The target is the SUMO-conjugating enzyme UBC9 from Pancrustacea.

Target sequence: MNWECAIPGKKGTPWEGGSYKLRMIFKDDYPSSPPKCKFEPPLFHPNVYPSGTVCLSLLDEDKDWRPAITIKQILLGIQDLLNEPNIKDPAQAEAYTIYCQNRLEYEKRVRAQARAMAATE

Starting minibinder sequence: QIYSNYFTIRANGVRILLSKDDDTIIIITPNGDVYVFKDGKPVYEKGKKPYKDLPFKKIFELLLQ

Co-folded model of the target and the binder:
Amino acid sequence: MNWECAIPGKKGTPWEGGSYKLRMIFKDDYPSSPPKCKFEPPLFHPNVYPSGTVCLSLLDEDKDWRPAITIKQILLGIQDLLNEPNIKDPAQAEAYTIYCQNRLEYEKRVRAQARAMAATE
Amino acid sequence: QIYSNYFTIRANGVRILLSKDDDTIIIITPNGDVYVFKDGKPVYEKGKKPYKDLPFKKIFELLLQ
Repeated sequence: MNWECAIPGKKGTPWEGGSYKLRMIFKDDYPSSPPKCKFEPPLFHPNVYPSGTVCLSLLDEDKDWRPAITIKQILLGIQDLLNEPNIKDPAQAEAYTIYCQNRLEYEKRVRAQARAMAATE
Repeated sequence: QIYSNYFTIRANGVRILLSKDDDTIIIITPNGDVYVFKDGKPVYEKGKKPYKDLPFKKIFELLLQ
């Protein structure tokens, strides 16, 4: 089972105005296992793998996943992650390095991405 | 701008809007039928079939759990 989702950037953040496309991929044993969540195209973000896969403990059955977690809670968690990178779990070098070394350049890149991924239709 | 308060899901030919701020769910079919739910209960139906007879029952159940 495969869902195409869109997550808006949170107001008051550099992500505002963007609509970030996400594929949720459910295994046959869902909700026992979390869905795999994958940005398509891959996102410039420290906790998003180059494949687009979201690195988040909420989505890890060995960490914080619980069967009672709802689809809306997943989407809210991913939206919160956008502006709250976890520096202890880097998933891509490009965004992670810029985030740690030059916060002004990081935010400039995020705003450019928000414009490139502006909500349509 | 109207989508800034909603998550959007496309699955099995339907468009679903999940409100960020409350428990509102809006389901829009390819035919233009509209079903609105609040707190898991139907509050608006503009369509030819009751929501429980719709072919996207699995998605519906997952969103209302």

All structures and effects on binding described here are computed, and none has been tested by experiment.

## Round 1: Position 64

Leu64Phe is predicted to be beneficial and becomes the template. Neither side chain at this loop position near the binder's C-terminus makes steady contact with the target. Elsewhere, binder Lys58 gains packing against target Met1, while binder Leu63 loses contact with target Ile71. The benefit may come indirectly from a small adjustment of the adjacent helix.

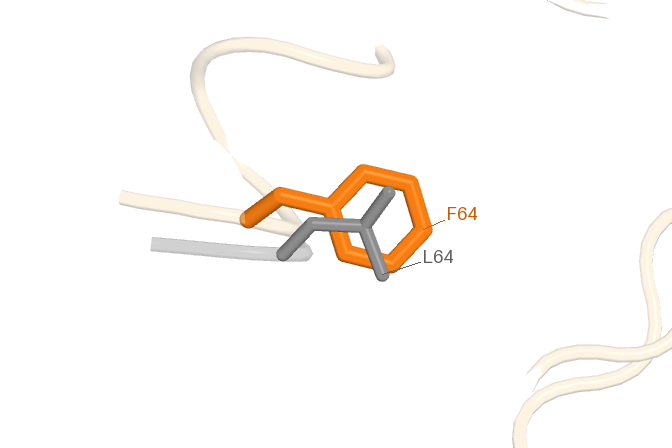
Leu64Phe, with no target residue close enough to draw; close-ups show old side chains in gray, new ones in orange and target residues in blue. These views use one predicted model apiece and draw its polar contacts as dashes; the description keeps to bonds found in a majority of the models.

## Round 2: Positions 6, 7, 9 and 20

Tyr6Glu + Phe7Val + Ile9Tyr + Lys20Ile is predicted to bind far worse, and no reliable binding mode emerges. In the template's first strand, Phe7 packs against target Ile7, Pro8, Leu75, Leu76 and Gln79, and Ile9 against target Trp3, Cys5 and Leu75. Binder Tyr6 only grazes target Pro8, and loop residue Lys20 rests on target Leu76. Valine may underfill the largely hydrophobic patch while tyrosine crowds it, but the individual effects cannot be separated.

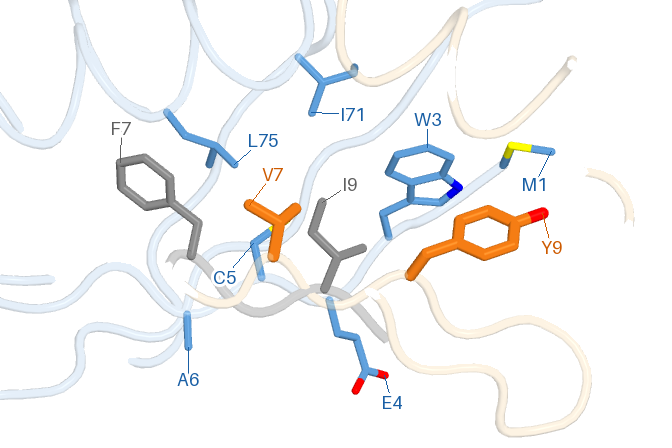
Phe7Val and Ile9Tyr laid onto the template's pose, with target Trp3, Cys5, Ile71 and Leu75.

## Round 3: Position 8

Thr8Ile is predicted to be neutral, so the template is unchanged. Both residues pair the binder's first strand with target Ala6 through backbone hydrogen bonding. This interaction needs no particular side chain, and threonine and isoleucine are both β-branched and well suited to a strand, which probably explains the tolerance.

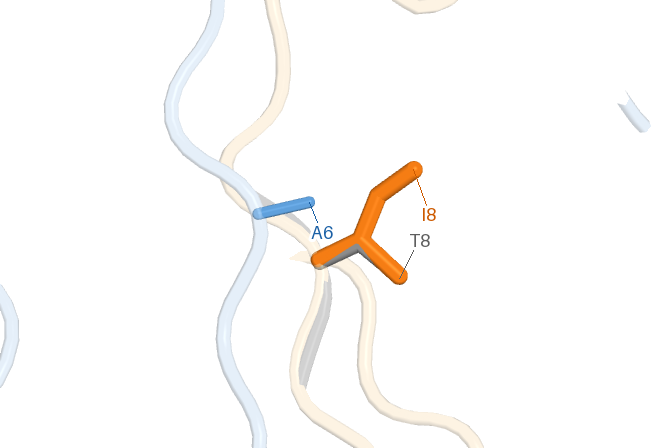
Thr8Ile beside target Ala6.

## Round 4: Position 2

No change in affinity is expected from Ile2Leu, and it is not adopted. The position lies in the binder's N-terminal loop, where neither of these similar hydrophobic residues engages the target consistently.

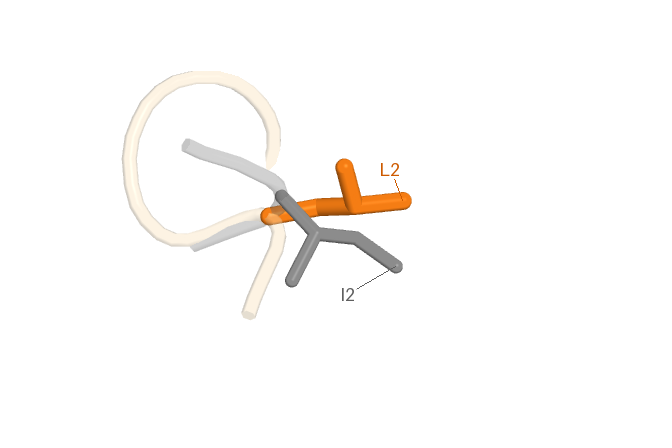
Ile2Leu, with no target residue near enough to be shown.

## Round 5: Positions 7, 20, 22 and 59

Phe7Leu + Lys20Asn + Asp22Tyr + Ile59Phe is expected to reduce affinity sharply, leaving the binder's placement uncertain. The mutations affect several parts of the template's interface: Phe7 on the patch around target Leu75, Lys20 on target Leu76, the backbone hydrogen bond from loop residue Asp22 to target Lys72, and helix residue Ile59 on target Trp3. Lost aromatic surface at position 7 and added bulk at 22 and 59 are all plausible causes.

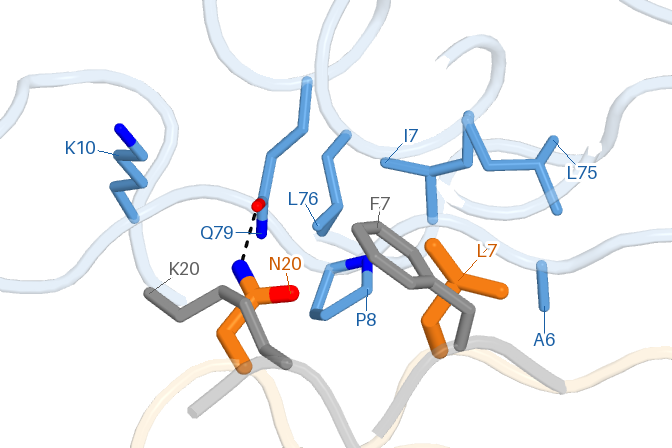
Phe7Leu and Lys20Asn with target Ile7, Pro8, Leu75, Leu76 and Gln79.

## Round 6: Position 7

On its own, Phe7Leu is predicted to be strongly deleterious and is rejected. Leucine still packs against target Ile7, Leu75 and Leu76, but no longer against Pro8 or Gln79. Hydrophobicity alone therefore seems insufficient: the broad phenyl ring apparently spans the gap between the target's strand and helix in a way leucine cannot. This mutation could account for much of the loss in round 5.

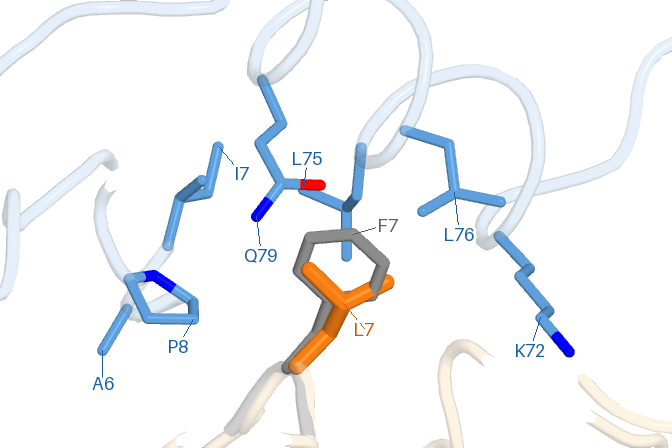
Phe7Leu among target Ile7, Pro8, Leu75, Leu76 and Gln79.

## Round 7: Positions 9, 18, 63 and 65

Ile9Ser + Leu18Ala + Leu63Ile + Gln65Leu is predicted to bind much worse, with no dependable model of the complex. Serine and alanine remove much of the nonpolar surface that binder Ile9 presents to target Trp3, Cys5 and Leu75, and that Leu18, in the second strand, presents to target Lys72. Leu63Ile reshapes a helix residue that contacts target Trp3. Leucine also lacks the amide of the terminal Gln65, a residue that hydrogen-bonds to target Tyr30 and the backbone of target Ile69. Any of these changes may contribute.

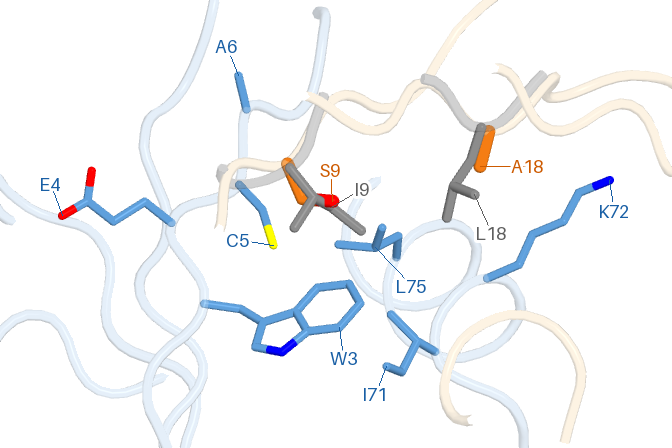
Ile9Ser and Leu18Ala with target Trp3, Cys5, Lys72 and Leu75.

## Round 8: Position 20

Lys20Leu is predicted to leave binding about the same, and the template stands. The binder's lysine packs against target Leu76, whereas leucine only brushes target Pro8, Lys72, Leu76 and Gln79. Neither the positive charge nor close packing appears essential at this loop position.

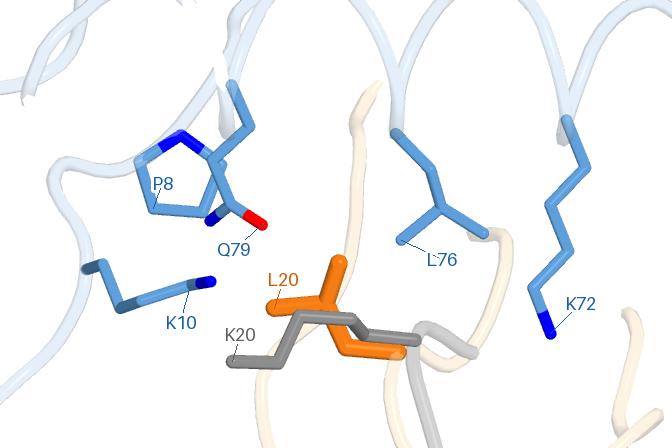
Lys20Leu near target Pro8, Lys72, Leu76 and Gln79.

## Round 9: Position 10

Arg10Met is expected to reduce affinity and is discarded. Backbone hydrogen bonding between this binder strand position and target Glu4 persists, so the contacts do not explain the decline. One possibility is that arginine's positive charge complements the nearby glutamate, an attraction that methionine cannot provide.

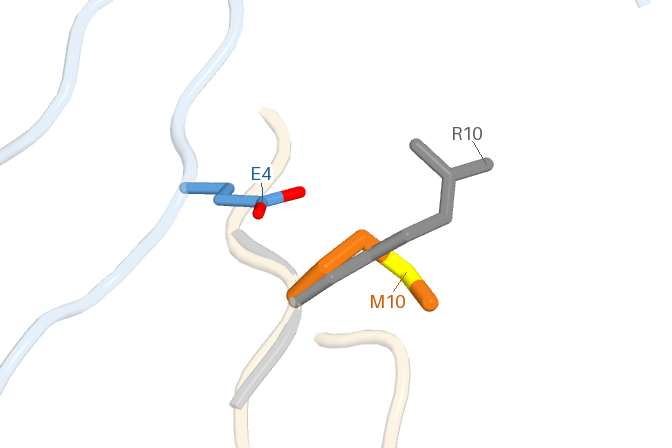
Arg10Met beside target Glu4.

## Round 10: Position 11

The predicted effect of Ala11Val is neutral, and alanine is retained. Both side chains pack from the binder's first strand against target Trp3, while binder Leu62 loses its contact with target Met1 in the variant. There appears to be room for a slightly larger hydrophobic residue, but no net advantage in using it.

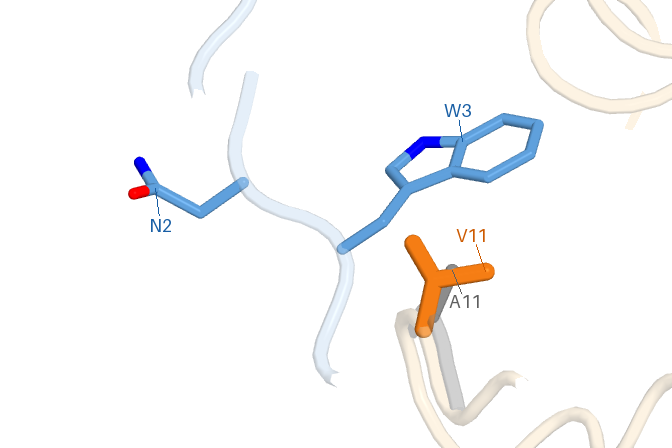
Ala11Val with target Asn2 and Trp3.

## Round 11: Positions 8, 20, 58 and 62

Thr8Ile + Lys20Leu + Lys58Glu + Leu62Lys is predicted to bind better, and all four mutations enter the template. Binder Ile8 keeps the backbone pairing with target Ala6, and Leu20 trades packing on target Leu76 for glancing contacts. In the binder's helix, Glu58 packs against target Met1 as lysine did. Lys62 preserves leucine's contacts with target Met1, Trp3 and Tyr30 and also reaches Phe26.

The first two mutations were neutral individually, which points toward the helix pair without isolating either member. Lysine's long aliphatic chain can lie against aromatic rings, and a glutamate one turn away could stabilize it.

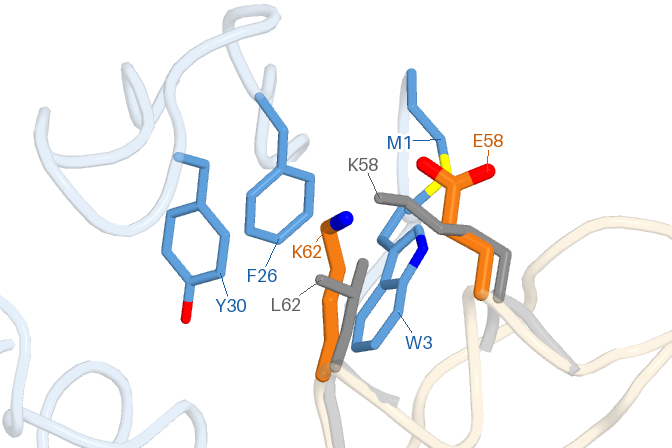
Leu62Lys and Lys58Glu with target Met1, Trp3, Phe26 and Tyr30.

## Round 12: Position 59

Ile59Pro is predicted to be deleterious, so isoleucine stays. Isoleucine packs against target Trp3, and proline additionally contacts target Met1, Phe26 and Tyr30. Binder Lys62 gains a hydrogen bond to the backbone of target Pro67, and binder Leu63 regains target Ile71. However, Lys62 leaves target Trp3 and Phe26, and binder Glu58 leaves target Met1. Proline lacks a backbone amide hydrogen and may distort or shift the helix, at a cost the new contacts do not offset.

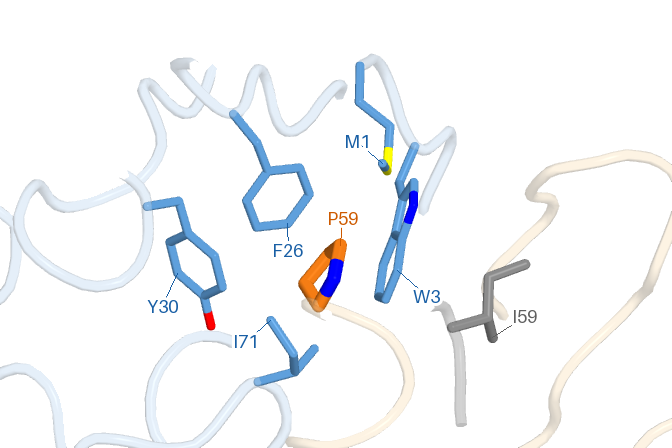
Ile59Pro, with the old binder laid onto the new pose, near target Met1, Trp3, Phe26, Tyr30 and Ile71.

## Round 13: Position 56

Phe56Tyr is expected to enhance affinity and is carried into the template. This loop residue precedes the binder's helix and has no persistent target contact in either form, so the interface offers no explanation. The added hydroxyl might favor the binder's own fold or suit a partly exposed position.

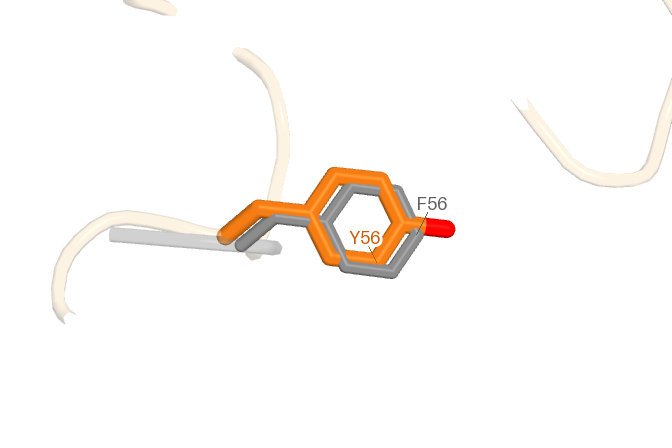
Phe56Tyr, with no target residue within drawing range.

## Round 14: Positions 8, 10, 12 and 18

Ile8Val + Arg10Ala + Asn12Lys + Leu18Gly is predicted to be highly deleterious and is not kept. Backbone pairing with target Ala6 and Glu4 survives, and binder Val8 also packs on Ala6. Binder Gly18 loses leucine's contact with target Lys72, and loop residue Lys12 loses asparagine's faint contact with target Met1.

Binder Phe7 also slips away from target Ile7, Pro8 and Leu76, although binder Leu20 now packs on the latter two and binder Asn5 hydrogen-bonds to target Gln79. Glycine may loosen the sheet that positions Phe7, and removing Arg10 may add to the loss, as round 9 suggests.

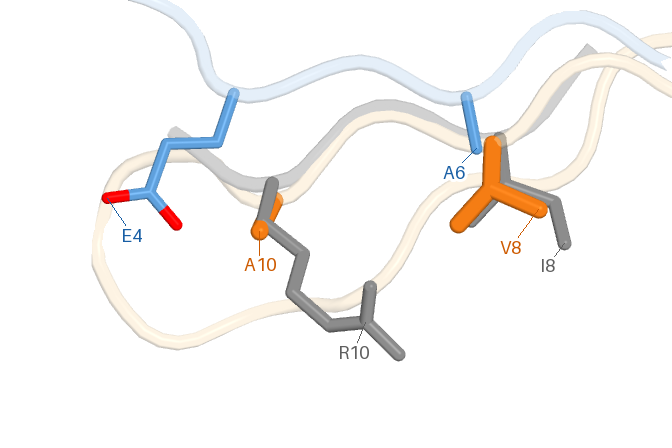
Ile8Val and Arg10Ala opposite target Ala6 and Glu4.

## Round 15: Position 63

With Leu63Phe, the binder is predicted to bind worse, and the template is unchanged. Phenylalanine keeps leucine's packing on target Trp3 and adds target Ile71. Along the same helix, however, Glu58 loses target Met1, Ile59 loses target Trp3 and Lys62 loses target Phe26. The larger ring probably displaces the helix, gaining contact locally at its neighbors' expense.

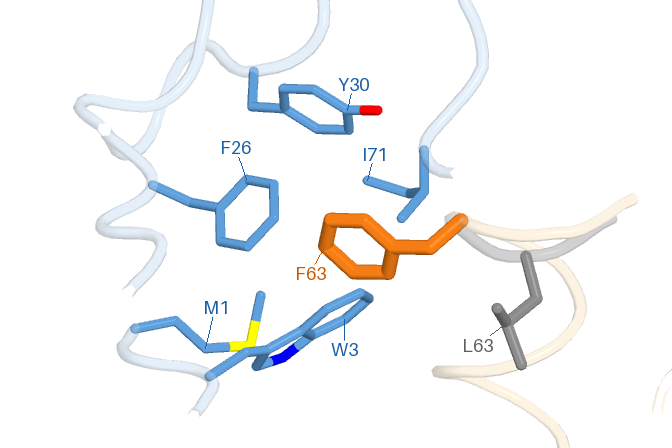
Leu63Phe with target Met1, Trp3, Phe26, Tyr30 and Ile71.

## Round 16: Positions 6, 7, 22 and 23

A large drop in affinity is expected for Tyr6Phe + Phe7His + Asp22Glu + Asp23Tyr, which yields no convincing bound arrangement. In the template, Tyr6 lightly touches target Ala6 and Pro8, Asp22 makes a backbone hydrogen bond to target Lys72, and Asp23 skims the same lysine. Histidine is smaller and more polar than phenylalanine and probably suits the patch around target Leu75 poorly. That reading agrees with round 6, although the other mutations may share responsibility.

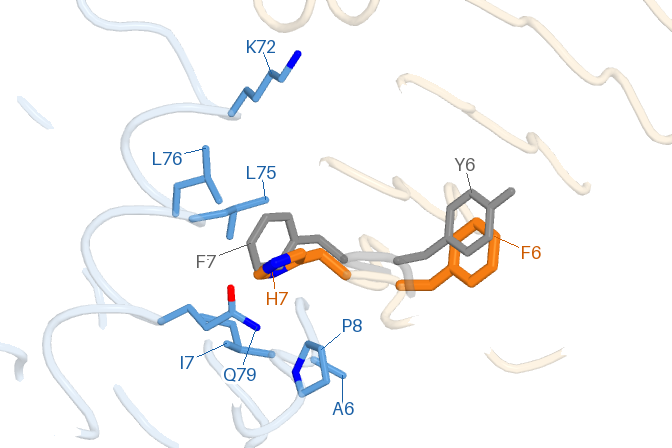
Phe7His and Tyr6Phe with target Ala6, Ile7, Pro8, Leu75, Leu76 and Gln79.

## Round 17: Position 62

Lys62Gln is predicted to be deleterious, and lysine is retained. Glutamine still packs against target Met1 and Trp3 but loses Phe26 and Tyr30, while binder Glu58 loses target Met1. The shorter, uncharged side chain apparently cannot cover the whole aromatic cluster, and it cannot form a salt bridge with Glu58. This supports a role for Lys62 in the gain of round 11.

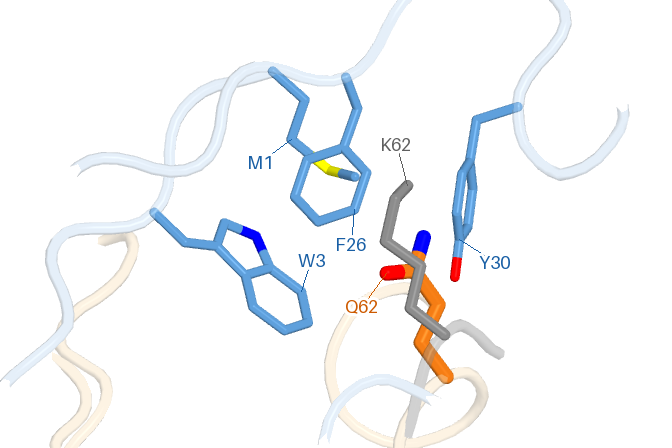
Lys62Gln with target Met1, Trp3, Phe26 and Tyr30.

## Round 18: Positions 3, 8, 11 and 58

Tyr3Ala + Ile8Met + Ala11Gly + Glu58Phe is predicted to bind far worse and is set aside. Binder Ala3 gives up tyrosine's packing on target Glu121 and only grazes target Pro8, while Gly11 retains just marginal contact with target Asn2 and Trp3. Binder Met8 preserves the pairing with target Ala6, and Phe58 still packs on target Met1, but Gln65 loses its hydrogen bond to the backbone of target Ile69. Reduced packing and a more flexible strand are plausible causes, though no single mutation is isolated.

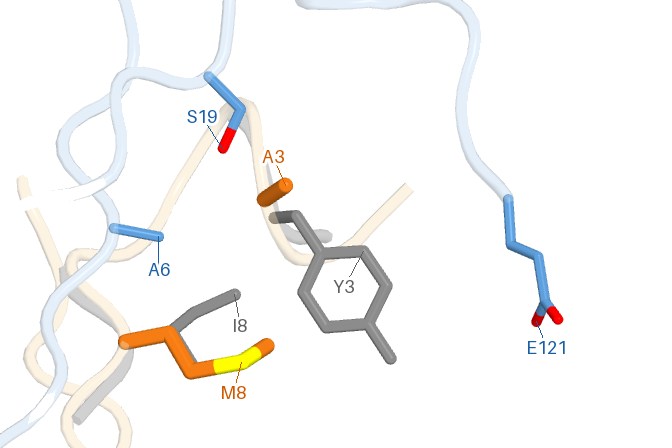
Ile8Met and Tyr3Ala with target Ala6, Ser19 and Glu121.

## Final design and target preferences

The best design is the template from round 13, carrying Thr8Ile + Lys20Leu + Phe56Tyr + Lys58Glu + Leu62Lys + Leu64Phe. It is predicted to bind far better than the starting design, with a confidently modeled interface.

Final sequence: QIYSNYFIIRANGVRILLSLDDDTIIIITPNGDVYVFKDGKPVYEKGKKPYKDLPYKEIFEKLFQ

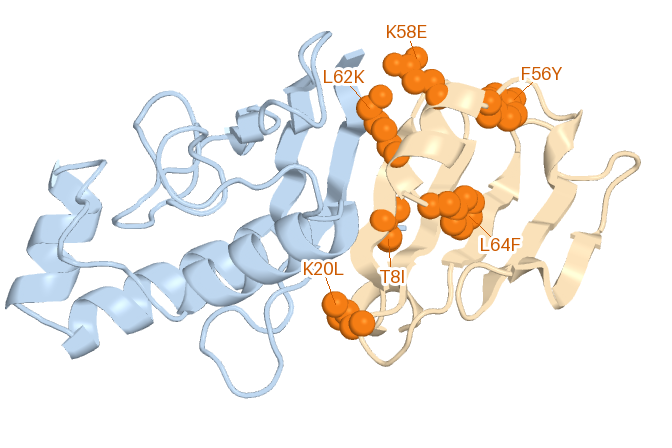
The final complex, with the target in pale blue, the binder in pale orange and side chains that differ from the start as orange spheres.

The predictions favor a binder strand that pairs with target Glu4 and Ala6 and presents hydrophobic side chains to the neighboring surface. The clearest preference is phenylalanine at binder position 7, spanning target Ile7, Pro8, Leu75, Leu76 and Gln79. Binder Ile9 covers target Trp3, Cys5 and Leu75, and position 11 accepts alanine or valine against Trp3. Position 8 tolerates threonine or isoleucine, whereas position 10 favors arginine over methionine.

In the binder's helix, the models favor aliphatic Ile59 and Leu63 against target Trp3, and a long lysine at 62 across target Met1, Trp3, Phe26 and Tyr30, accompanied by Glu58. Binder Tyr56 and Phe64 are preferred despite lacking steady target contact. Further contacts, never tested singly, join binder Leu18, Ser19 and Asp22 to target Lys72, binder Tyr3 to target Glu121, and binder Gln65 to target Ile69.

The predictions disfavor a smaller residue at binder position 7, proline at 59, glutamine at 62 and phenylalanine at 63. Combinations that strip side chains from positions 9, 11 or 18 also fare badly. Added contacts appear to be of little value when they displace Phe7 or pull the helix from its favored position against target Trp3.